Nanobody mutations at the surface of a bacterial DUF5615 protein

The surface this nanobody covers on its target, a bacterial DUF5615 domain-containing protein, spans a strand, neighboring loops and a helical face. It mixes acidic side chains with nonpolar ones, including leucine, proline, methionine and phenylalanine.

Target sequence: MKFLIDAQLPRRFCDWLALAGHDALHTLDLPMGNRTTDAEIIEFADGQDRIVVTKDDDFVQSHLVHGQPRRLLLVATGNISNRELEILMNKNLLNITTALDTSHYVEVGREKLVCHG

Starting nanobody: EVQLVESGGGVVQPGGSLRLSCAASGFTFDISQMYWYRQAAGIERELIASITAKGITNYVDSVKGRFTISRDNSENTMYLQMNSLRAEDTGLYYCTAVIVRTSSSFITSIALYWGQGTLVTVSS

In silico complex, binder last:
């Protein structure tokens, strides 16, 4: 699968996905870096057929109202360490990617995975 | 081969206007995000404006309200309209493109490609 990781998530998130055979890019690698707007993220991701991965639920509103980003993974864990996030992602990655095969909007929480649609 | 050619620079008095052009070839322009940078003598290039493939724009505060970025996807050309020019706007202006490349071994990366620049001089 192809992913675009929002700047609020660690760059190592891309490494976790790449080790599992996925294509991942980080928003910090774009020229605007941390200043890359939500609209820029959405256009880059949808133009490249990438799933937006974010902690920011403003993308949920845009997905539901405008269908953009077309594909979304929301990290709905609250405030956890990067180590806790790594453990969560490594443990659940197969389940997350399986859910993303059938759903355009998936939430990953600390204790559950939610598929929308 | 990716090519970016800036033009439209020149000498202009304070308060004046210039329109820069960036002619692009060697990549799929109409899906690419495009950027303007400038470089004053002795300092690093600074990003000043961006435009998405569908025309969504972003500006740094120092040029906001004075500069307008635009694009014509049918001509593979990006523009920068610069109004109310000031002495601090003097410098080399570069366009750049973000290109996503996937190697034969499935490694995907972002590459930045640069033009040669066009000189803007704001002086009385």
């Amino acid at each position: 699968m192809k992913f675009l990781i929002d700047a609020q998530l660690p760059r190592r998130f891309c490494d976790w996905l790449a080790l599992a055979g996925h294509d991942a890019l980080h928003t910090l690698d774009l020229p605007m870096g941390n200043r890359t707007t939500d609209a820029e993220i959405i256009e880059f991701a949808d133009g490249q057929d990438r799933i937006v991965v974010t902690k920011d639920d403003d993308f949920v509103q845009s997905h539901l109202v405008h269908g953009q980003p077309r594909r979304l993974l929301l990290v709905a864990t609250g405030n956890i360490s990067n180590r806790e996030l790594e453990i969560l992602m490594n443990k659940n990655l197969l389940n997350i990617t399986t859910a993303l095969d059938t759903s355009h909007y998936v939430e990953v929480g600390r204790e559950k995975l939610v598929c929308h649609g | 081969e990716v090519q970016l050619v800036e033009s439209g620079g020149g000498v202009v008095q304070p308060g004046g206007s210039l329109r820069l052009s960036c002619a692009a070839s060697g990549f799929t322009f109409d899906i690419s995000q495009m950027y303007w940078y400038r470089q004053a003598a002795g300092i690093e290039r600074e990003l000043i404006a961006s435009i998405t493939a569908k025309g969504i724009t972003n500006y740094v505060d120092s040029v906001k309200g004075r500069f307008t970025i635009s694009r014509d996807n049918s001509e593979n050309t990006m523009y920068l309209q610069m109004n109310s020019l000031r002495a601090e706007d003097t410098g080399l202006y570069y366009c750049t493109a973000v290109i996503v490349r996937t190697s034969s071994s499935f490694i995907t990366s972002i590459a930045l490609y640069w033009g040669q620049g066009t000189l803007v001089t704001v002086s009385s």

Numbering runs sequentially along each chain and follows no antibody scheme. At the start, the binder's CDR1 and CDR2 loops meet the target helix around E40 and E43, while CDR3 reaches across target D23, L25 and P31. Each design adds one mutation to the baseline, the best binder so far. Every gain, loss and tie described here is a computational estimate, as is every structure, and none has been measured.

The first design, I110V, is predicted to be deleterious. In the baseline, binder I110 in CDR3 rests against target L25, D29 and L30. Valine keeps the branched, nonpolar character but is a carbon shorter, so it may reach the leucines less well. The variant cannot be placed reliably on the target, which leaves that explanation tentative.

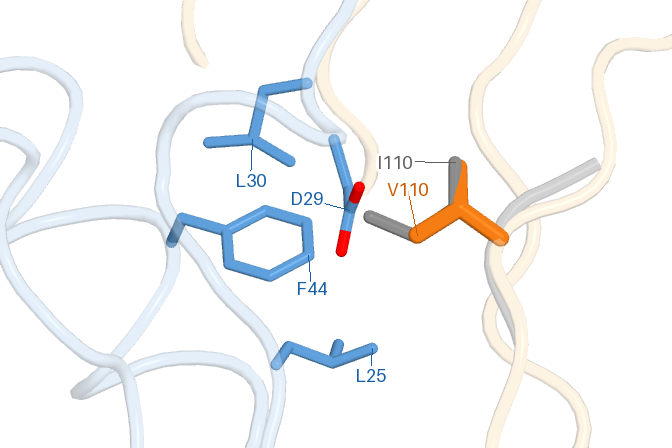
Binder I110V with target L25, D29, L30 and F44, showing the old side chain in gray, the new one in orange and target residues in blue. Here and below, any dashes link polar atoms that lie close in one sampled model; the text follows the consensus of the predictions, so the two can differ.

I110N also comes out behind in the prediction. Asparagine is near isoleucine in size, but it would bring a polar amide to target L25 and L30, whose side chains offer no hydrogen bonds to replace those with water. This is an inference from the old contacts, since the new binding geometry is uncertain.

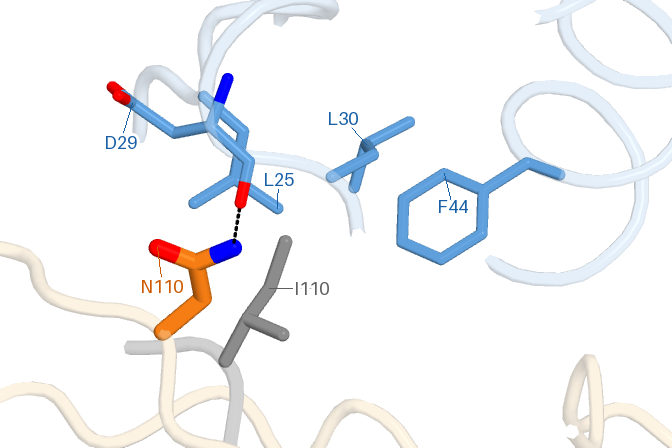
Binder I110N beside target L25, D29, L30 and F44.

For V100Y, the predicted effect is deleterious. Binder V100 in CDR3 sits against target L25, F44 and Q48, and a much larger tyrosine ring might crowd that space. No dependable model of the complex emerges to show whether it does.

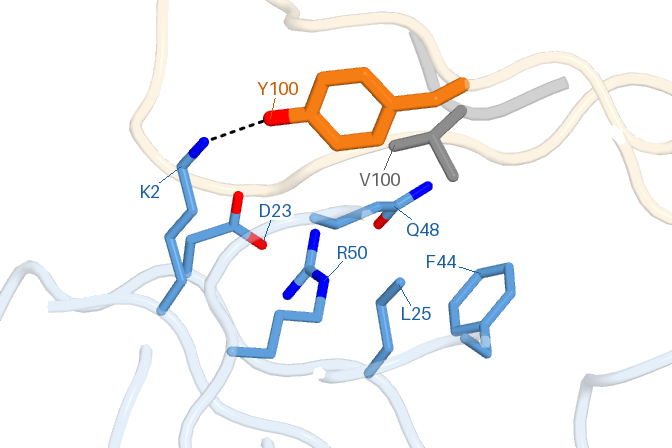
Binder V100Y among target residues including L25, F44, Q48 and R50.

K54V, in CDR2, falls behind the baseline. Binder K54 lies against target E43 and hydrogen bonds to it through the backbone. Valine could in principle keep a backbone bond, but it lacks the reach and positive charge that suit a glutamate neighbor. Its own contacts remain unresolved.

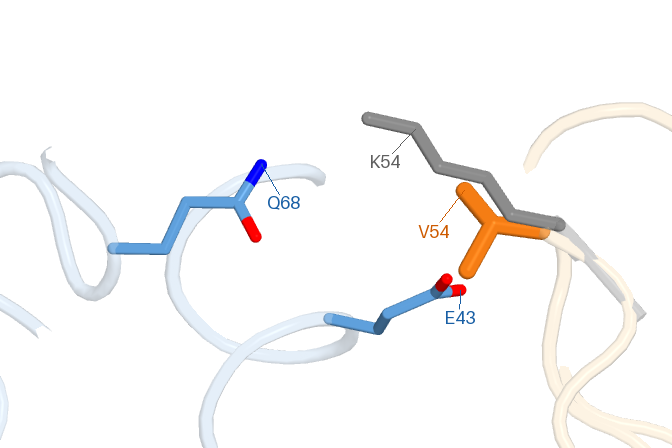
Binder K54V laid onto the baseline's pose, with target E43 and Q68.

I110A is predicted to be deleterious. Alanine removes most of the side chain that meets target L25, D29 and L30, and again the binder's placement is uncertain. Together with valine and asparagine, it suggests that this position benefits from both the bulk and the nonpolar character of isoleucine.

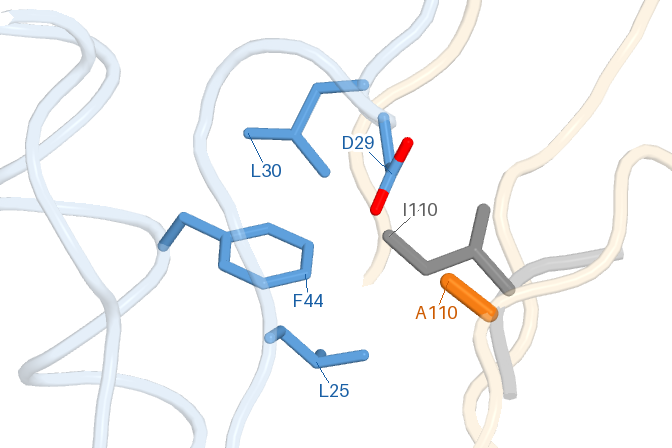
Binder I110A with target L25, D29, L30 and F44.

With T52Q, the design comes out behind. Binder T52 in CDR2 fits against target E40 and E43 and hydrogen bonds to E43. Glutamine can also donate a hydrogen bond, but its longer, more flexible chain may suit this close approach poorly. The modelled complex is too uncertain to confirm this, and the starting sequence remains the baseline.

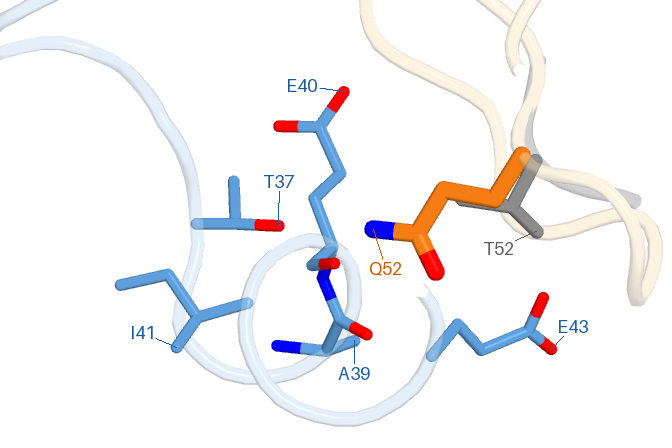
Binder T52Q laid onto the baseline's pose, near target A39, E40 and E43.

Q33W is predicted to be strongly beneficial. Binder Q33 in CDR1 hydrogen bonds to the backbone of target E40 and touches F44. Tryptophan gives up that bond and lies across target E40, E43 and F44. Nearby, binder I56 gains contact with target E40, while binder S50 loses its hydrogen bond to that residue. The broad indole ring probably repays these losses by covering the phenylalanine and the nonpolar stems of the glutamates, since even an acidic helix offers carbon surface. W33 joins the baseline.

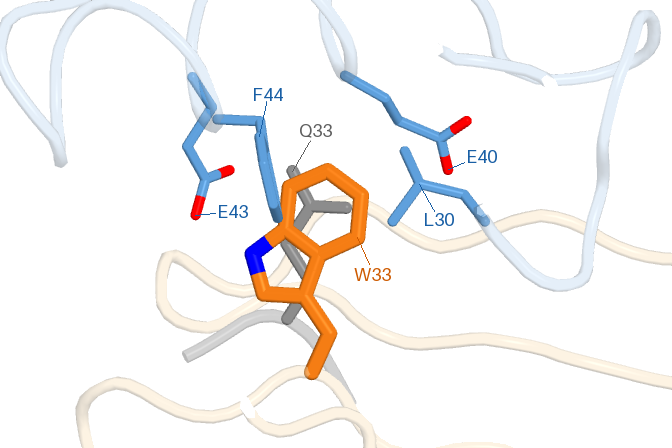
Binder Q33W with target L30, E40, E43 and F44.

T108S comes out ahead in the prediction. Binder T108 in CDR3 hydrogen bonds to target D23 and leans on D23 and L25. Serine keeps a side-chain bond to target D23 and the L25 contact, and it adds a hydrogen bond from its backbone to D23 and another from its side chain to target R50. Dropping the methyl group may let the hydroxyl and backbone settle into a better arrangement. S108 is carried forward alongside W33.

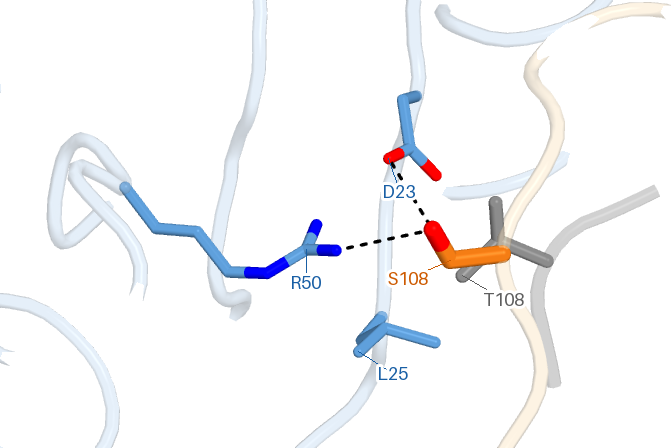
Binder T108S with target D23, L25 and R50.

The prediction for S50N is deleterious. Binder S50 in CDR2 only grazes target M32 and E40 in this baseline. Asparagine forms a hydrogen bond to target E40, but binder N58 loses its contact with target M32. The larger side chain may disturb its neighbor, a reminder to weigh a new hydrogen bond against what changes around it.

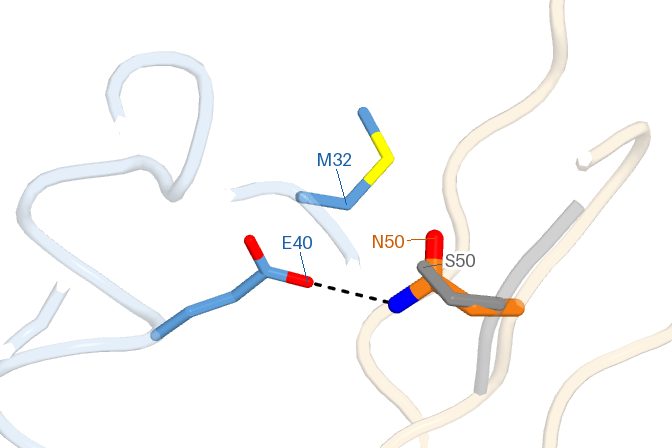
Binder S50N beside target M32 and E40.

S108Y comes out far behind. Tyrosine still touches target D23, but the serine's hydrogen bonds to target D23 and R50 disappear, along with its L25 contact. Binder T52 also loses contact with target E40. Although both side chains carry a hydroxyl, tyrosine holds it beyond a rigid ring, probably too far out to serve the same partners.

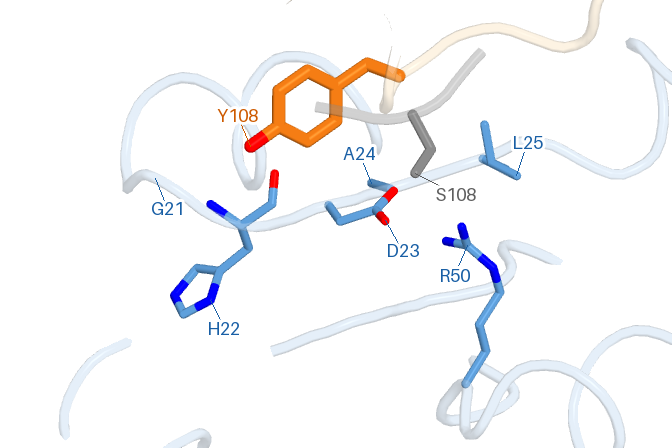
Binder S108Y among target residues including H22, D23, L25 and R50.

I107R is predicted to be neutral. Binder I107 in CDR3 lies at the fringe of the interface, just brushing target H22 and D23. Arginine reaches target A18, touching it and hydrogen bonding to its backbone, while binder L112 loses contact with target P31. The gain and loss may cancel, or both may matter little. The baseline keeps I107.

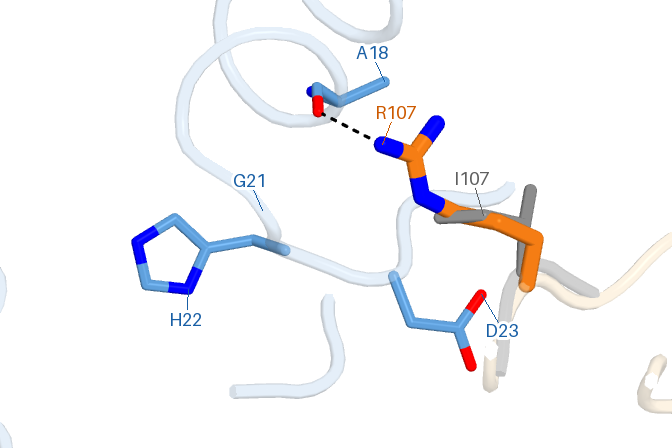
Binder I107R with target A18, G21, H22 and D23.

For I110P, the predicted effect is strongly deleterious. Where isoleucine meets target L25, D29 and L30, proline reaches only L25, and binder L112 comes away from target P31. Proline covers less of the patch and restricts the backbone, which may reshape this stretch of CDR3. The result agrees with the earlier replacements of isoleucine here.

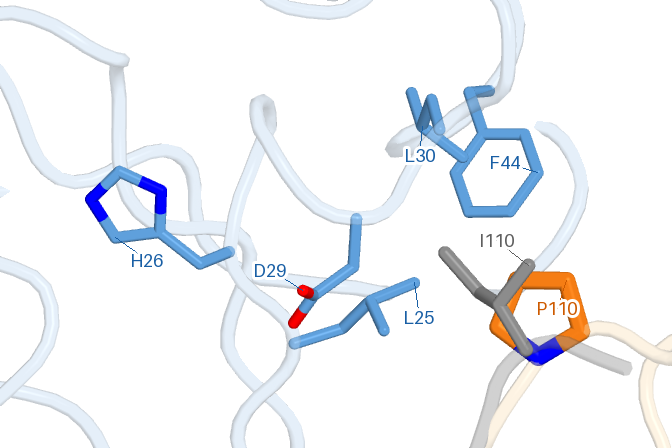
Binder I110P with target L25, H26, D29, L30 and F44.

S109D comes out about level with the baseline and is not kept. At this CDR3 position, serine and aspartate alike make only glancing contact with target L25. A side chain so little involved can apparently take on a charge, even between two sensitive positions.

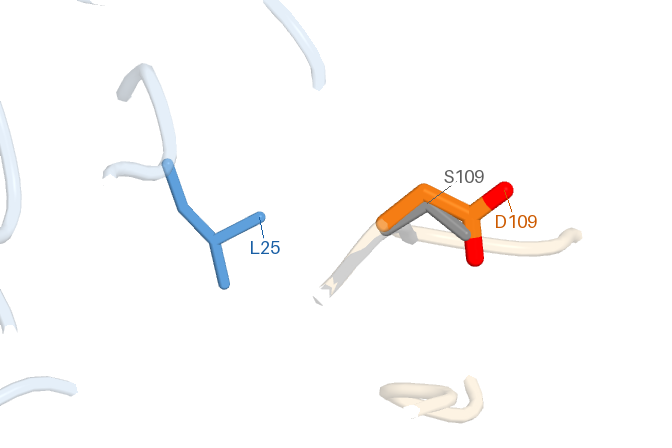
Binder S109D beside target L25.

V98L is predicted to be beneficial. This CDR3 residue rests on target P31 both before and after the mutation. Elsewhere, binder N58 gains packing against target E40, and binder V100 loses contact with target L25. The longer leucine may fill the space beside the proline ring more snugly, though the contacts alone do not settle the cause. L98 enters the baseline with W33 and S108.

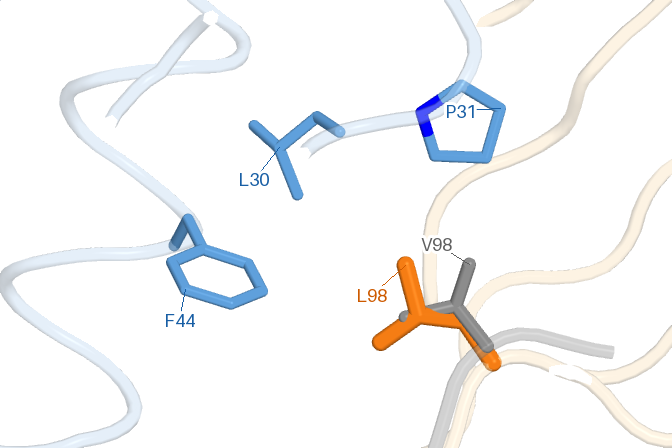
Binder V98L with target L30, P31 and F44.

S50D falls behind in the prediction. In the current baseline, binder S50 sits against target M32. Aspartate keeps that contact but puts a negative charge close to target E40, and the backbone of binder Y59 loses a hydrogen bond to target R35. Repulsion is a likely contributor, and size may be another, since uncharged asparagine is also unfavorable here.

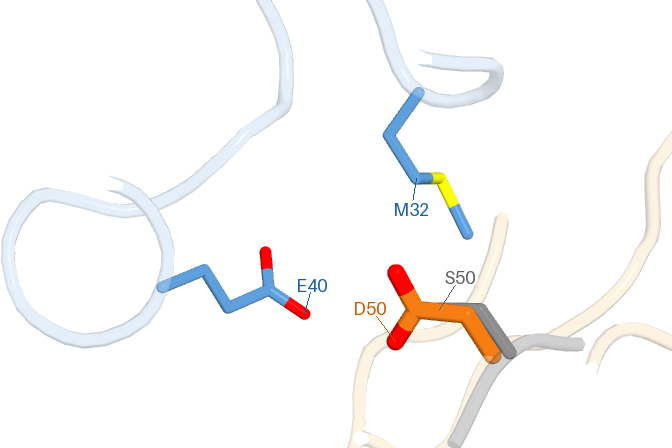
Binder S50D beside target M32 and E40.

S50A has a neutral predicted effect. Alanine touches target M32 just as serine does, although binder T52 and I56 no longer lie against target E40. Taken together, the mutations at this position suggest that staying small matters more than having a hydroxyl. Serine stays in the baseline.

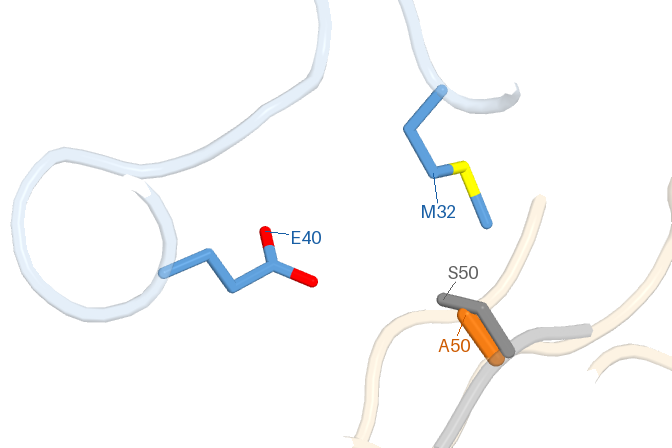
Binder S50A beside target M32 and E40.

I107R, now made in the baseline containing L98, again comes out about even. Arginine trades isoleucine's faint contact with target H22 and D23 for a hydrogen bond to the backbone of target A18, this time with no loss elsewhere. Such a peripheral bond may be worth little because water competes for it. The mutation is not carried forward.

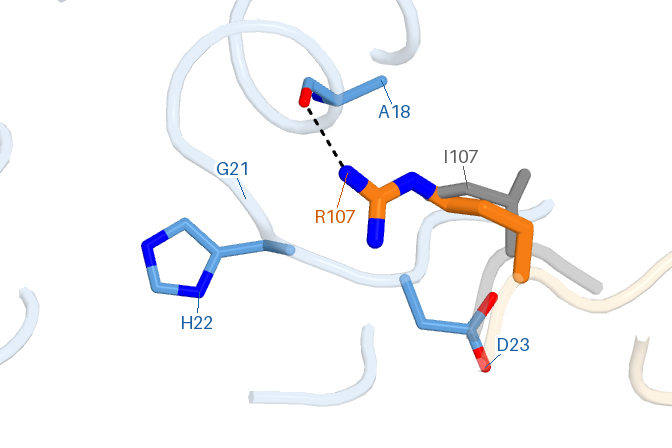
Binder I107R near target A18, G21, H22 and D23.

N58D is predicted to be deleterious. Binder N58 in CDR2 nestles against target M32 and E40, hydrogen bonding to E40 and to the backbone of target R35. Aspartate retains only the M32 contact. Binder S50 also separates from target M32, and binder T52 from target E40. The two side chains are nearly the same shape, so the likely cause is the replacement of a hydrogen bond donor with a negative charge next to a glutamate.

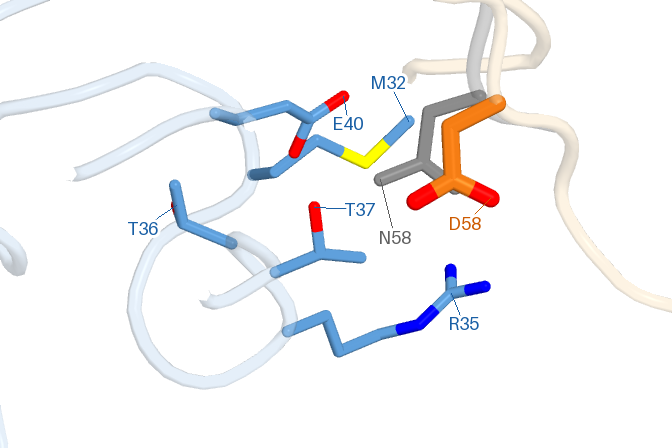
Binder N58D with target M32, R35, T36, T37 and E40.

The best design overall combines Q33W, T108S and V98L. It comes out far ahead of the start in the prediction, and its interface is modelled with confidence.

Its sequence: EVQLVESGGGVVQPGGSLRLSCAASGFTFDISWMYWYRQAAGIERELIASITAKGITNYVDSVKGRFTISRDNSENTMYLQMNSLRAEDTGLYYCTALIVRTSSSFISSIALYWGQGTLVTVSS

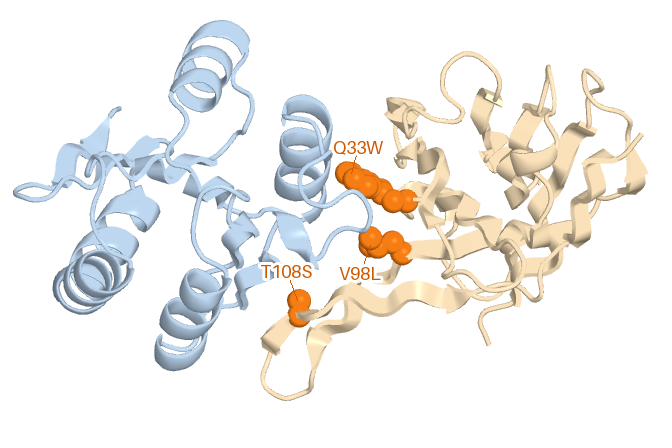
The whole final complex, with the target in pale blue, the binder in pale orange and the side chains that differ from the start as orange spheres.

Against this target, the predictions favor well-fitted nonpolar coverage. That means a broad tryptophan at binder position 33 over target E40, E43 and F44, isoleucine at binder 110 against target L25, D29 and L30, and leucine at binder 98 on target P31. Binder Y35, L47 and L112 also surround that proline, though their importance is untested. Compact polar residues suit the charged spots: binder S108 for target D23 and R50, binder T52 for target E43, and binder N58 for target E40. Within the binder, position 50 does best with serine or alanine, and lysine is preferred to valine at 54, while the mutations tried at 107 and 109 change little. The predictions argue against tyrosine at binder 100 or 108, glutamine at 52, smaller, polar or proline residues at 110, and negative charge at 50 or 58, beside the target's E40.